Biochemist: The target is the PH domain of human unconventional myosin-X: EALKQGWLHKKGGGSSTLSRRNWKKRWFVLRQSKLMYFENDSEEKLKGTVEVRTAKEIIDNTTKENGIDIIMADRTFHLIAESPEDASQWFSVLSQVHA

The starting antibody Fv is: VH: EVQLVESGGGLVQPGGSLRLSCAASGFTFSDYIMNWVRQAPGKGLEWVGEIDTKANSYTTHYAESVKGRFTISRDDSKNSLYLQMNSLKTEDTAVYYCARTEGPDGRVSNDKEESIPWGQGTTVTVSS VL: DIVMTQTPLSLSVTPGQPASISCKSSQSDLGFVVLDGYNWVLQKPGQSPQRLIYELDKRDSGVPDRFSGSGSGTDFTLKISRVEAEDVGVYYCMQDINNTTFGQGTKLEIK

Folding the sequences together gives this model.
Amino acid sequence: EALKQGWLHKKGGGSSTLSRRNWKKRWFVLRQSKLMYFENDSEEKLKGTVEVRTAKEIIDNTTKENGIDIIMADRTFHLIAESPEDASQWFSVLSQVHA
Amino acid sequence: EVQLVESGGGLVQPGGSLRLSCAASGFTFSDYIMNWVRQAPGKGLEWVGEIDTKANSYTTHYAESVKGRFTISRDDSKNSLYLQMNSLKTEDTAVYYCARTEGPDGRVSNDKEESIPWGQGTTVTVSS
Amino acid sequence: DIVMTQTPLSLSVTPGQPASISCKSSQSDLGFVVLDGYNWVLQKPGQSPQRLIYELDKRDSGVPDRFSGSGSGTDFTLKISRVEAEDVGVYYCMQDINNTTFGQGTKLEIK
Repeated sequence: EALKQGWLHKKGGGSSTLSRRNWKKRWFVLRQSKLMYFENDSEEKLKGTVEVRTAKEIIDNTTKENGIDIIMADRTFHLIAESPEDASQWFSVLSQVHA
Repeated sequence: EVQLVESGGGLVQPGGSLRLSCAASGFTFSDYIMNWVRQAPGKGLEWVGEIDTKANSYTTHYAESVKGRFTISRDDSKNSLYLQMNSLKTEDTAVYYCARTEGPDGRVSNDKEESIPWGQGTTVTVSS
Repeated sequence: DIVMTQTPLSLSVTPGQPASISCKSSQSDLGFVVLDGYNWVLQKPGQSPQRLIYELDKRDSGVPDRFSGSGSGTDFTLKISRVEAEDVGVYYCMQDINNTTFGQGTKLEIK
């Protein structure tokens, strides 16, 4: 059972990439402590996973409106929610799992 | 149409310097992260480095093999990308390509499928 | 840097037959997995490189549907269902998850 699921925009690539530095819309699903993201809500094509408990920090005071950053040891996942309300809900549930 | 044209290659002795240029046209150059990629004779592709846009302070990143010796710069008013190569070694012998990222740096791109443009390359030979 | 290791390094194929190229990534398990940062690039003889596959399994514009990408974990595959003469060249897997690195390349020839 998912703690939360929904559409988020995620910044592609890392800090340095040849082929991508754009925002992609992904279907995100948080189950227990694992945040998974898929190409769409069919959940047939997994695009990545984050073990939320291993993050160094989760912040919502990013430079982007409705932004949430999940800071890992050697990569930051930059997310943008669709509304301030959705951003608050995502930040809350991710922070609770991280704690 | 999107075009990238490299120039400035040539023959240089070890320890020498060379500056490569890449002239861009057909897109808003200042919006894109730009890259250099090289290919030694008979070898595979090797990423050299990148330079970000003005919005991200023109930050650069380099492969370990060239860090400290190569410097990437750009002039957005001339739609030009540069690679300054110092302390050249024989292993720097390669064809050098400039390449653009898939889409502009920004918040959200549409989901159109763009080719990554590559130039035709310019040859650098480092030999005594 | 993430190391990309390709096999085979050379492949000779009869026209009309399938071809398969494998790539392994050294991506560390640091609490996350990113699959959409893997790509395939083709360099035809005498030409600049061109991207074929991005985000693991999406074909770039103008790439025939006989090319397909797949993978899971750290193992990725490019398949050509029926090789044609125009497919000759060197195929590279490429990651853009953390800096950009390429595999060694697989030279595809027609026999």

Structural biologist: Every structure and outcome here comes from computational prediction, with no laboratory measurement behind it.

Biochemist: Numbering sequentially along each chain, the first step is heavy P104S/light V34D. What happens?

Structural biologist: Heavy Pro104 in CDR-H3 grazes target Arg21 and Asn22, while light Val34 in CDR-L1 rests on target Arg75 and Phe77. The variant ranks about level, so the start remains the incumbent, the design to beat. The aspartate forms salt bridges with target Lys10 and Arg75, perhaps offset by lost packing on Phe77.

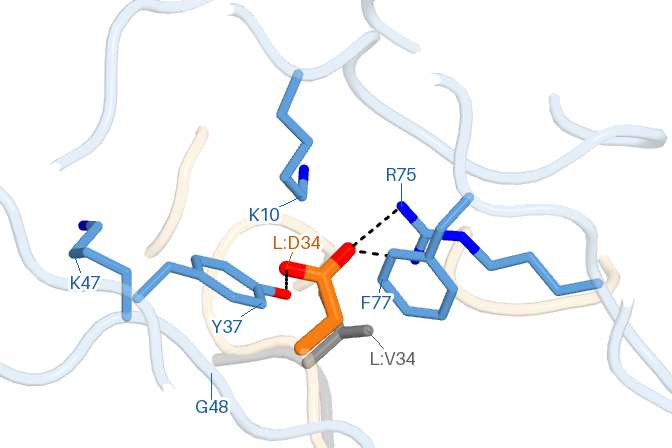
Light V34D, old side chain gray and new orange, with target residues including Lys10, Arg75 and Phe77 in blue. Throughout, dashed lines are the polar contacts of just the one model drawn; the text counts only contacts that most of the models share.

Biochemist: What about heavy P104Y/light K58W?

Structural biologist: Besides that proline, this replaces light Lys58 in CDR-L2, which pairs with target Glu39 but lies near the like-charged Arg26. It ranks worse. The tyrosine meets target Arg21, while the tryptophan makes little contact. Losing salt bridges, including heavy Asp52's to target Arg21, may be the cost.

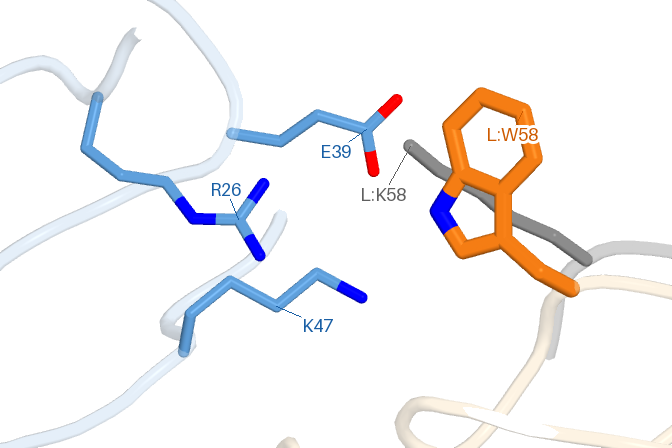
Light K58W beside target Arg26, Glu39 and Lys47.

Biochemist: And heavy P104V/light D96S?

Structural biologist: The proline changes alongside light Asp96 in CDR-L3, which touches target Thr17 and hydrogen-bonds to Ser19. The ranking hardly moves. Serine bonds with target Gly14, Thr17 and Leu18, but neighbouring light Ile97 loses its backbone bond, suggesting an even trade.

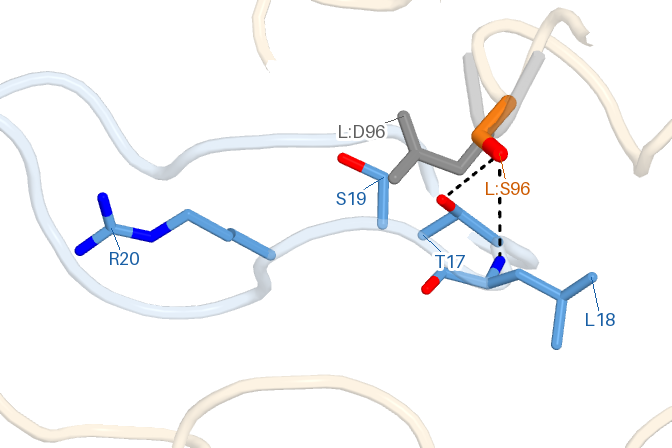
Light D96S with target Thr17, Leu18 and Ser19.

Biochemist: How does heavy D52E/A99R fare?

Structural biologist: Heavy Asp52 in CDR-H2 pairs with target Arg21, and heavy Ala99 in CDR-H3 brushes target Leu18. This is roughly a tie. Glutamate preserves the charge and the salt bridge, while arginine bonds to the backbone of target Leu18 without evident net benefit.

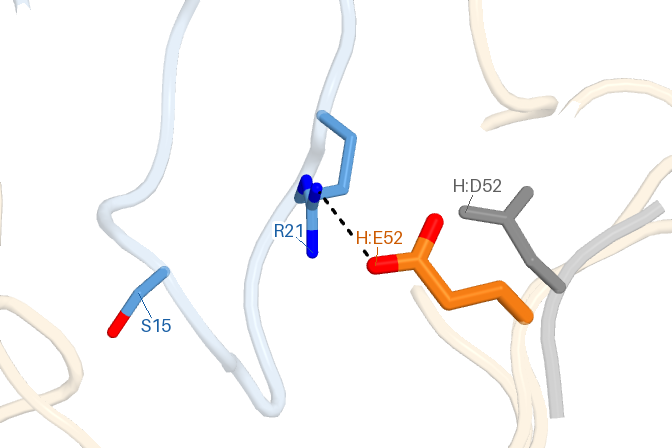
Heavy D52E near target Ser15 and Arg21.

Biochemist: Next is heavy E102L/D105E, both in CDR-H3.

Structural biologist: Heavy Glu102 has a salt bridge to target Lys24, and heavy Asp105 just reaches target Arg21. The pair ranks slightly worse. Leucine lies against target Arg20 and the new glutamate pairs with Lys11. Contacts also rearrange around target Ser16 to Leu18, so the cause is uncertain.

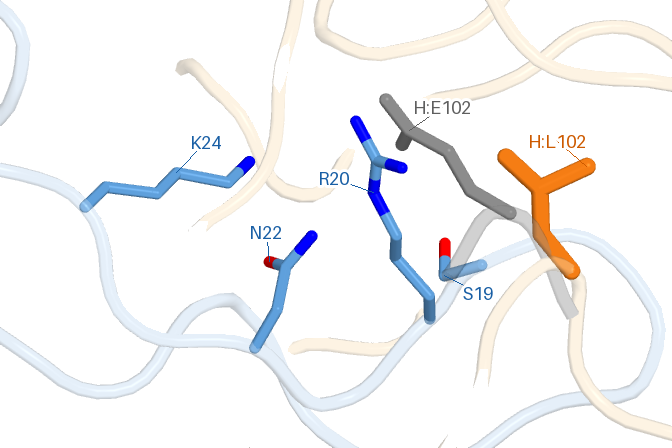
Heavy E102L among target Ser19, Arg20 and Lys24.

Biochemist: What if the pairing is heavy D105E/I116G?

Structural biologist: Along with the same aspartate, this changes heavy Ile116, a CDR-H3 residue resting on target Ser19. It ranks much like the incumbent. The bridge to target Lys11 appears again, while glycine makes no stable contact. Either the effects cancel or neither matters much.

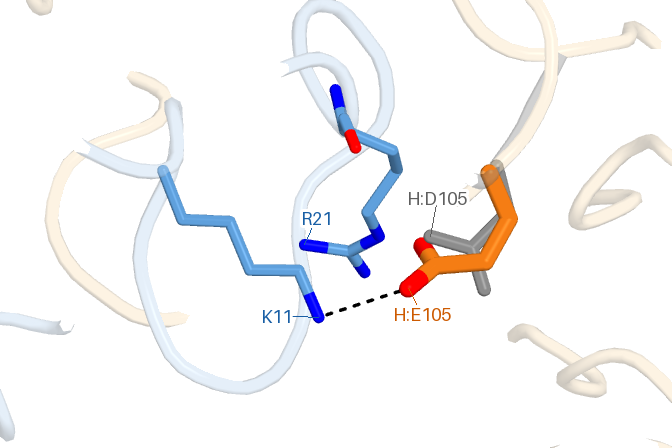
Heavy D105E with target Lys11 and Arg21.

Biochemist: What does light F32Y/V33I do in CDR-L1?

Structural biologist: Light Phe32 nestles against target Val50, Met72, Arg75 and Phe77, and light Val33 bonds backbone to backbone with target Thr49. This ranks better and becomes the incumbent. Tyrosine keeps the ring's packing and adds a hydrogen bond to target Asp74, while isoleucine retains the backbone bond. The hydroxyl is a plausible explanation, though the edits are not separated.

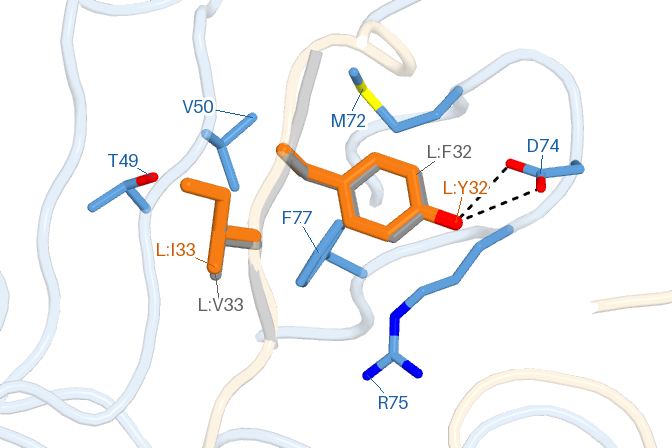
Light F32Y/V33I against target Thr49, Val50, Met72, Asp74 and Phe77.

Biochemist: From there, light N98E/T100Y?

Structural biologist: In CDR-L3, light Asn98 hydrogen-bonds to target Asp74 and light Thr100 touches target Leu18. There is no clear change in rank. Glutamate puts like charge near target Asp74, tyrosine bonds to Arg21, and the antibody shifts position, which may accommodate the repulsion.

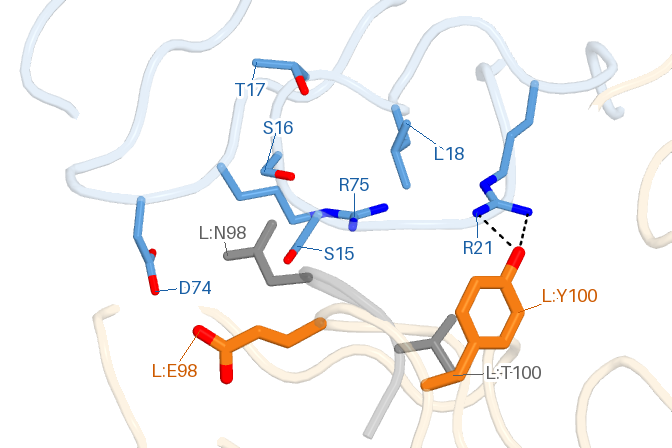
Light N98E/T100Y with target Leu18, Arg21 and Asp74.

Biochemist: And heavy N35E/light N99S?

Structural biologist: Heavy Asn35 in CDR-H1 sits against target Leu18, and light Asn99 in CDR-L3 skims target Ser15 and Ser16. The result is about even. Glutamate bonds to the backbone of target Thr17 and Leu18, while serine stays peripheral. Those bonds may only repay the cost of stripping water from a charge.

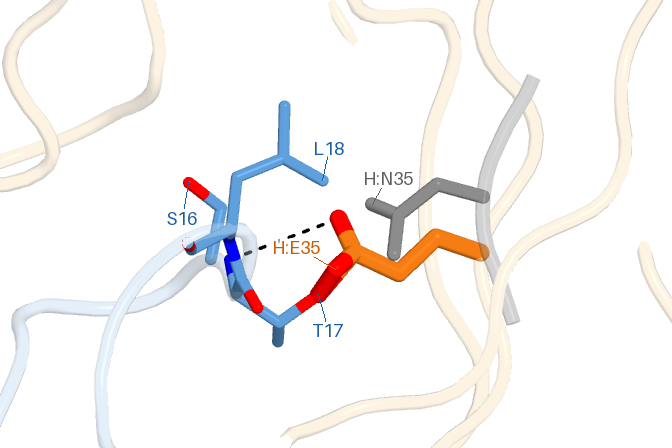
Heavy N35E beside target Ser16, Thr17 and Leu18.

Biochemist: Where does heavy S109E/light D36W land?

Structural biologist: Heavy Ser109 in CDR-H3 shares a backbone bond with target Trp23. Light Asp36 in CDR-L1 pairs with target Arg26 and leans on Lys47. This step ranks far worse. Glutamate keeps the backbone bond, and tryptophan touches target Lys10, Gly12, Tyr37 and Lys47, but the salt bridge is gone. A bulky neutral ring probably suits this basic patch poorly, although the other edit may contribute.

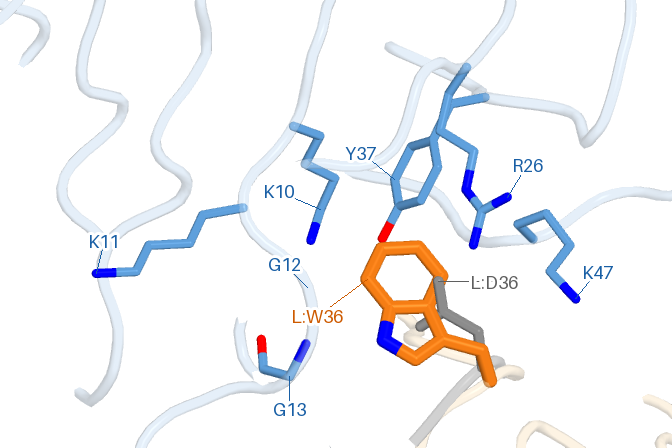
Light D36W amid target Lys10, Arg26, Tyr37 and Lys47.

Biochemist: What about light G31K/N99Y?

Structural biologist: Light Gly31 in CDR-L1 bonds to the backbone of target Glu51, and light Asn99 lightly contacts target Ser15 and Ser16. The rank is essentially unchanged. Lysine adds contact with target Thr54, and tyrosine with Ser16. The bond to target Glu51 survives, presumably because it needs no side chain.

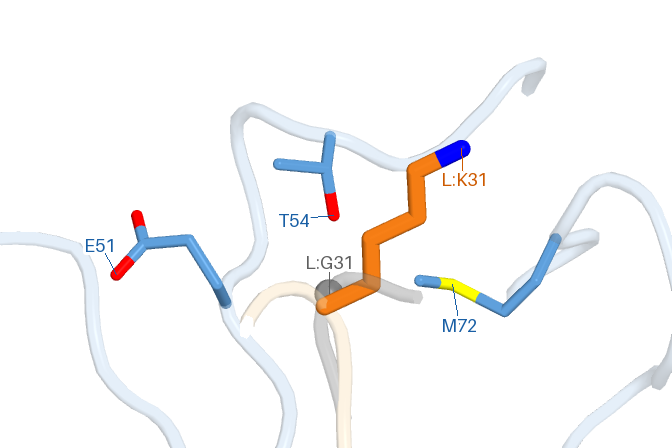
Light G31K near target Glu51, Thr54 and Met72.

Biochemist: Then heavy E50S/light Y32L?

Structural biologist: Heavy Glu50 in CDR-H2 pairs with target Arg21, while light Tyr32 covers the patch around target Met72 and bonds to Asp74. The variant ranks about the same. Yet serine only grazes target Ser16, and leucine retains just Phe77. The contacts don't readily explain this, though heavy Asp105 takes over the bridge to target Arg21.

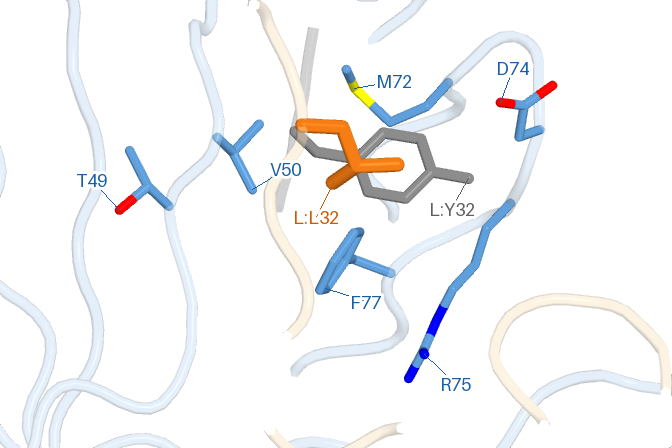
Light Y32L with target Met72, Asp74 and Phe77.

Biochemist: And heavy D52Y/light Y32Q?

Structural biologist: That tyrosine changes again, now with heavy Asp52, another partner of target Arg21. This one ranks worse. Glutamine keeps most of the old contacts, and the new tyrosine hydrogen-bonds to target Arg21, but that arginine loses its salt bridges to both heavy positions 50 and 52. Since leucine is tolerated at light 32, I suspect the lost charge pairing, without excluding a cost from polar glutamine.

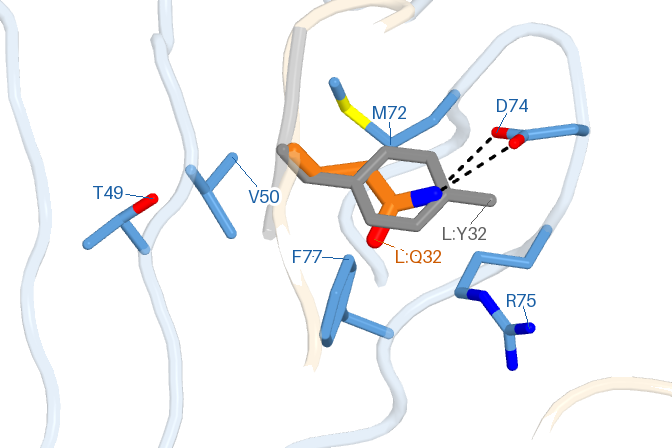
Light Y32Q against target Val50, Met72, Asp74 and Phe77.

Biochemist: How about heavy E102D/R107S in CDR-H3?

Structural biologist: In this incumbent, heavy Glu102 pairs with target Arg20, and heavy Arg107 has a backbone bond to target Trp23. It comes out level. That bond persists, and both new residues hydrogen-bond to target Arg20, perhaps compensating for the salt bridge.

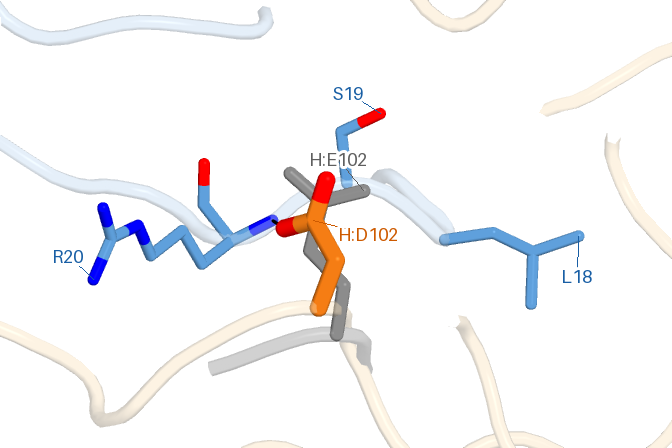
Heavy E102D beside target Leu18, Ser19 and Arg20.

Biochemist: What follows from light D36M/M94I?

Structural biologist: Light Asp36 engages target Arg26 and Lys47, and light Met94 in CDR-L3 touches target Leu18. The design ranks far worse. Its placement is too uncertain to read contacts from. Still, both steps that remove this aspartate fall steeply, which suggests its charge matters.

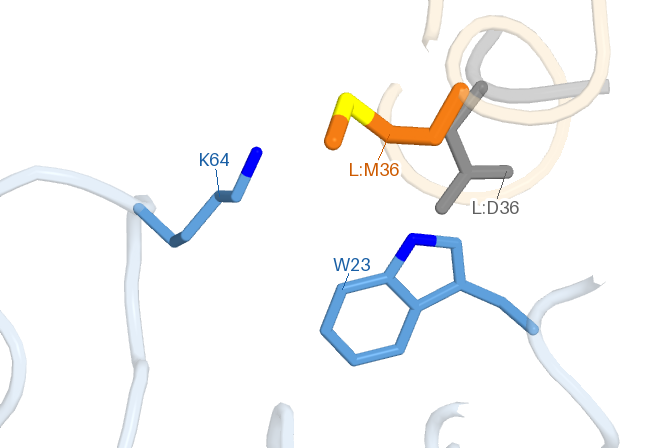
Light D36M, with the old binder overlaid on the new pose, and target Trp23 and Lys64.

Biochemist: And heavy S109D/light D57E?

Structural biologist: Heavy Ser109 has its backbone bond to target Trp23, and light Asp57 in CDR-L2 pairs with target Lys45. The ranking holds steady. Both interactions remain, with added salt bridges from the aspartate to target Arg20 and from the glutamate to Lys47. Extra charge pairs apparently bring no automatic gain.

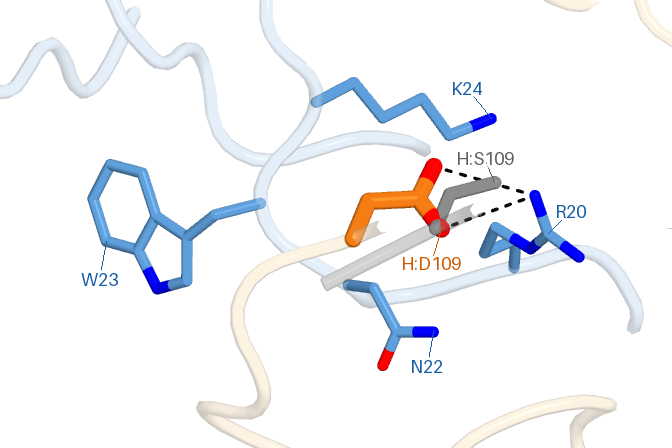
Heavy S109D with target Arg20, Asn22, Trp23 and Lys24.

Biochemist: What of light D96S/N99G?

Structural biologist: Light Asp96 now bonds to the backbone of target Gly14 and rests on Ser19, while light Asn99 skims target Ser15 and Ser16. It ranks neither better nor worse. Serine still touches target Ser19 and glycine remains marginal, so neither original side chain seems essential.

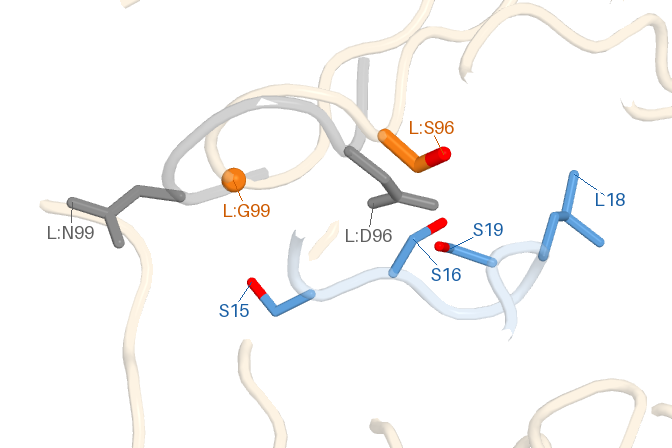
Light D96S/N99G near target Ser15, Ser16 and Ser19.

Biochemist: How does heavy T101P/G103Y compare?

Structural biologist: In CDR-H3, heavy Thr101 lies against target Leu18, and heavy Gly103 has no consistent partner. The pair ranks better and is carried forward. Tyrosine packs against target Arg20 and Asn22, while proline only brushes Leu18 and Ser19. The ring may supply useful surface and the proline may stiffen the loop, but their shares are unknown.

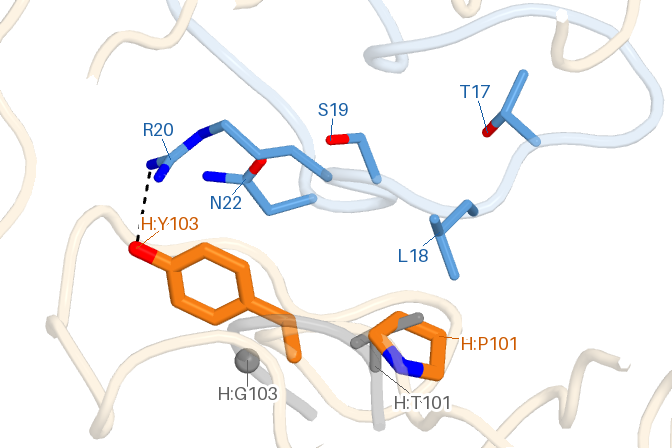
Heavy T101P/G103Y with target Leu18, Ser19, Arg20 and Asn22.

Biochemist: And heavy I33A/light G37E?

Structural biologist: Heavy Ile33 in CDR-H1 rests on target Arg21, and light Gly37 in CDR-L1 makes no lasting contact. This ranks better, giving a new incumbent. Alanine gives up the packing, while glutamate forms salt bridges with target Lys10 and Arg75 and bonds to the backbone of Gly13. Light V34D reaches the same basic pair without a gain, so the advantage may lie in reaching it while light Val34 stays on target Phe77. The alanine could also contribute.

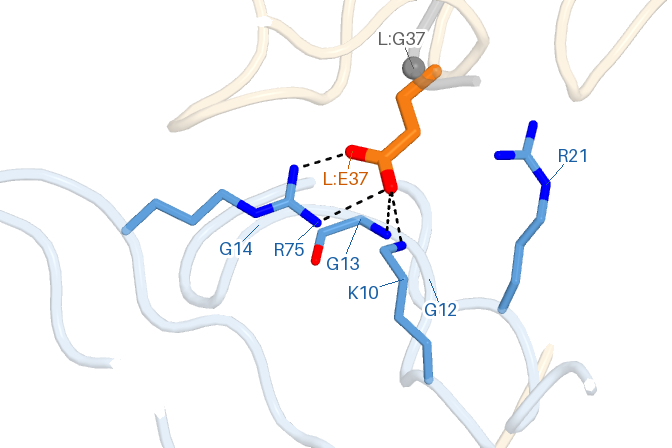
Light G37E among target Lys10, Gly13 and Arg75.

Biochemist: Which design is best overall?

Structural biologist: The one carrying heavy I33A/T101P/G103Y and light F32Y/V33I/G37E. It ranks far better than the start, and its interface is predicted with confidence: VH: EVQLVESGGGLVQPGGSLRLSCAASGFTFSDYAMNWVRQAPGKGLEWVGEIDTKANSYTTHYAESVKGRFTISRDDSKNSLYLQMNSLKTEDTAVYYCARPEYPDGRVSNDKEESIPWGQGTTVTVSS VL: DIVMTQTPLSLSVTPGQPASISCKSSQSDLGYIVLDEYNWVLQKPGQSPQRLIYELDKRDSGVPDRFSGSGSGTDFTLKISRVEAEDVGVYYCMQDINNTTFGQGTKLEIK

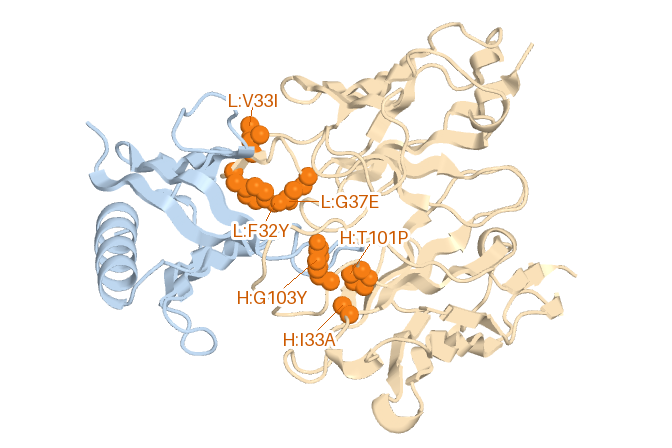
The final complex, target pale blue and binder pale orange, with side chains that differ from the start as orange spheres.

Biochemist: So what does this target want from a binder?

Structural biologist: The predictions favor well-placed acids facing its basic residues: light Asp36 against target Arg26 and Lys47, and light Glu37 against target Lys10 and Arg75, supported by light Glu55 and Asp57. Light positions 31, 33 and 35 bond through their backbones to the target strand from Lys47 to Glu51. Light Tyr32 suits the neighbouring hydrophobic patch edged by target Asp74, although leucine is tolerated in one pairing.

Along the target's loop, the favored design surrounds Leu18 with heavy Asn35, Pro101 and Trp118 and light Met94 and Thr100, all uncharged, and sets an aromatic ring at heavy 103 against target Asn22.

The predictions argue most against a hydrophobic replacement for light Asp36, and more tentatively against large aromatics in place of heavy Asp52 or light Lys58, though all of this rests on paired edits. Adding hydrogen bonds or salt bridges often leaves the rank unchanged, so weigh each new contact against what it displaces.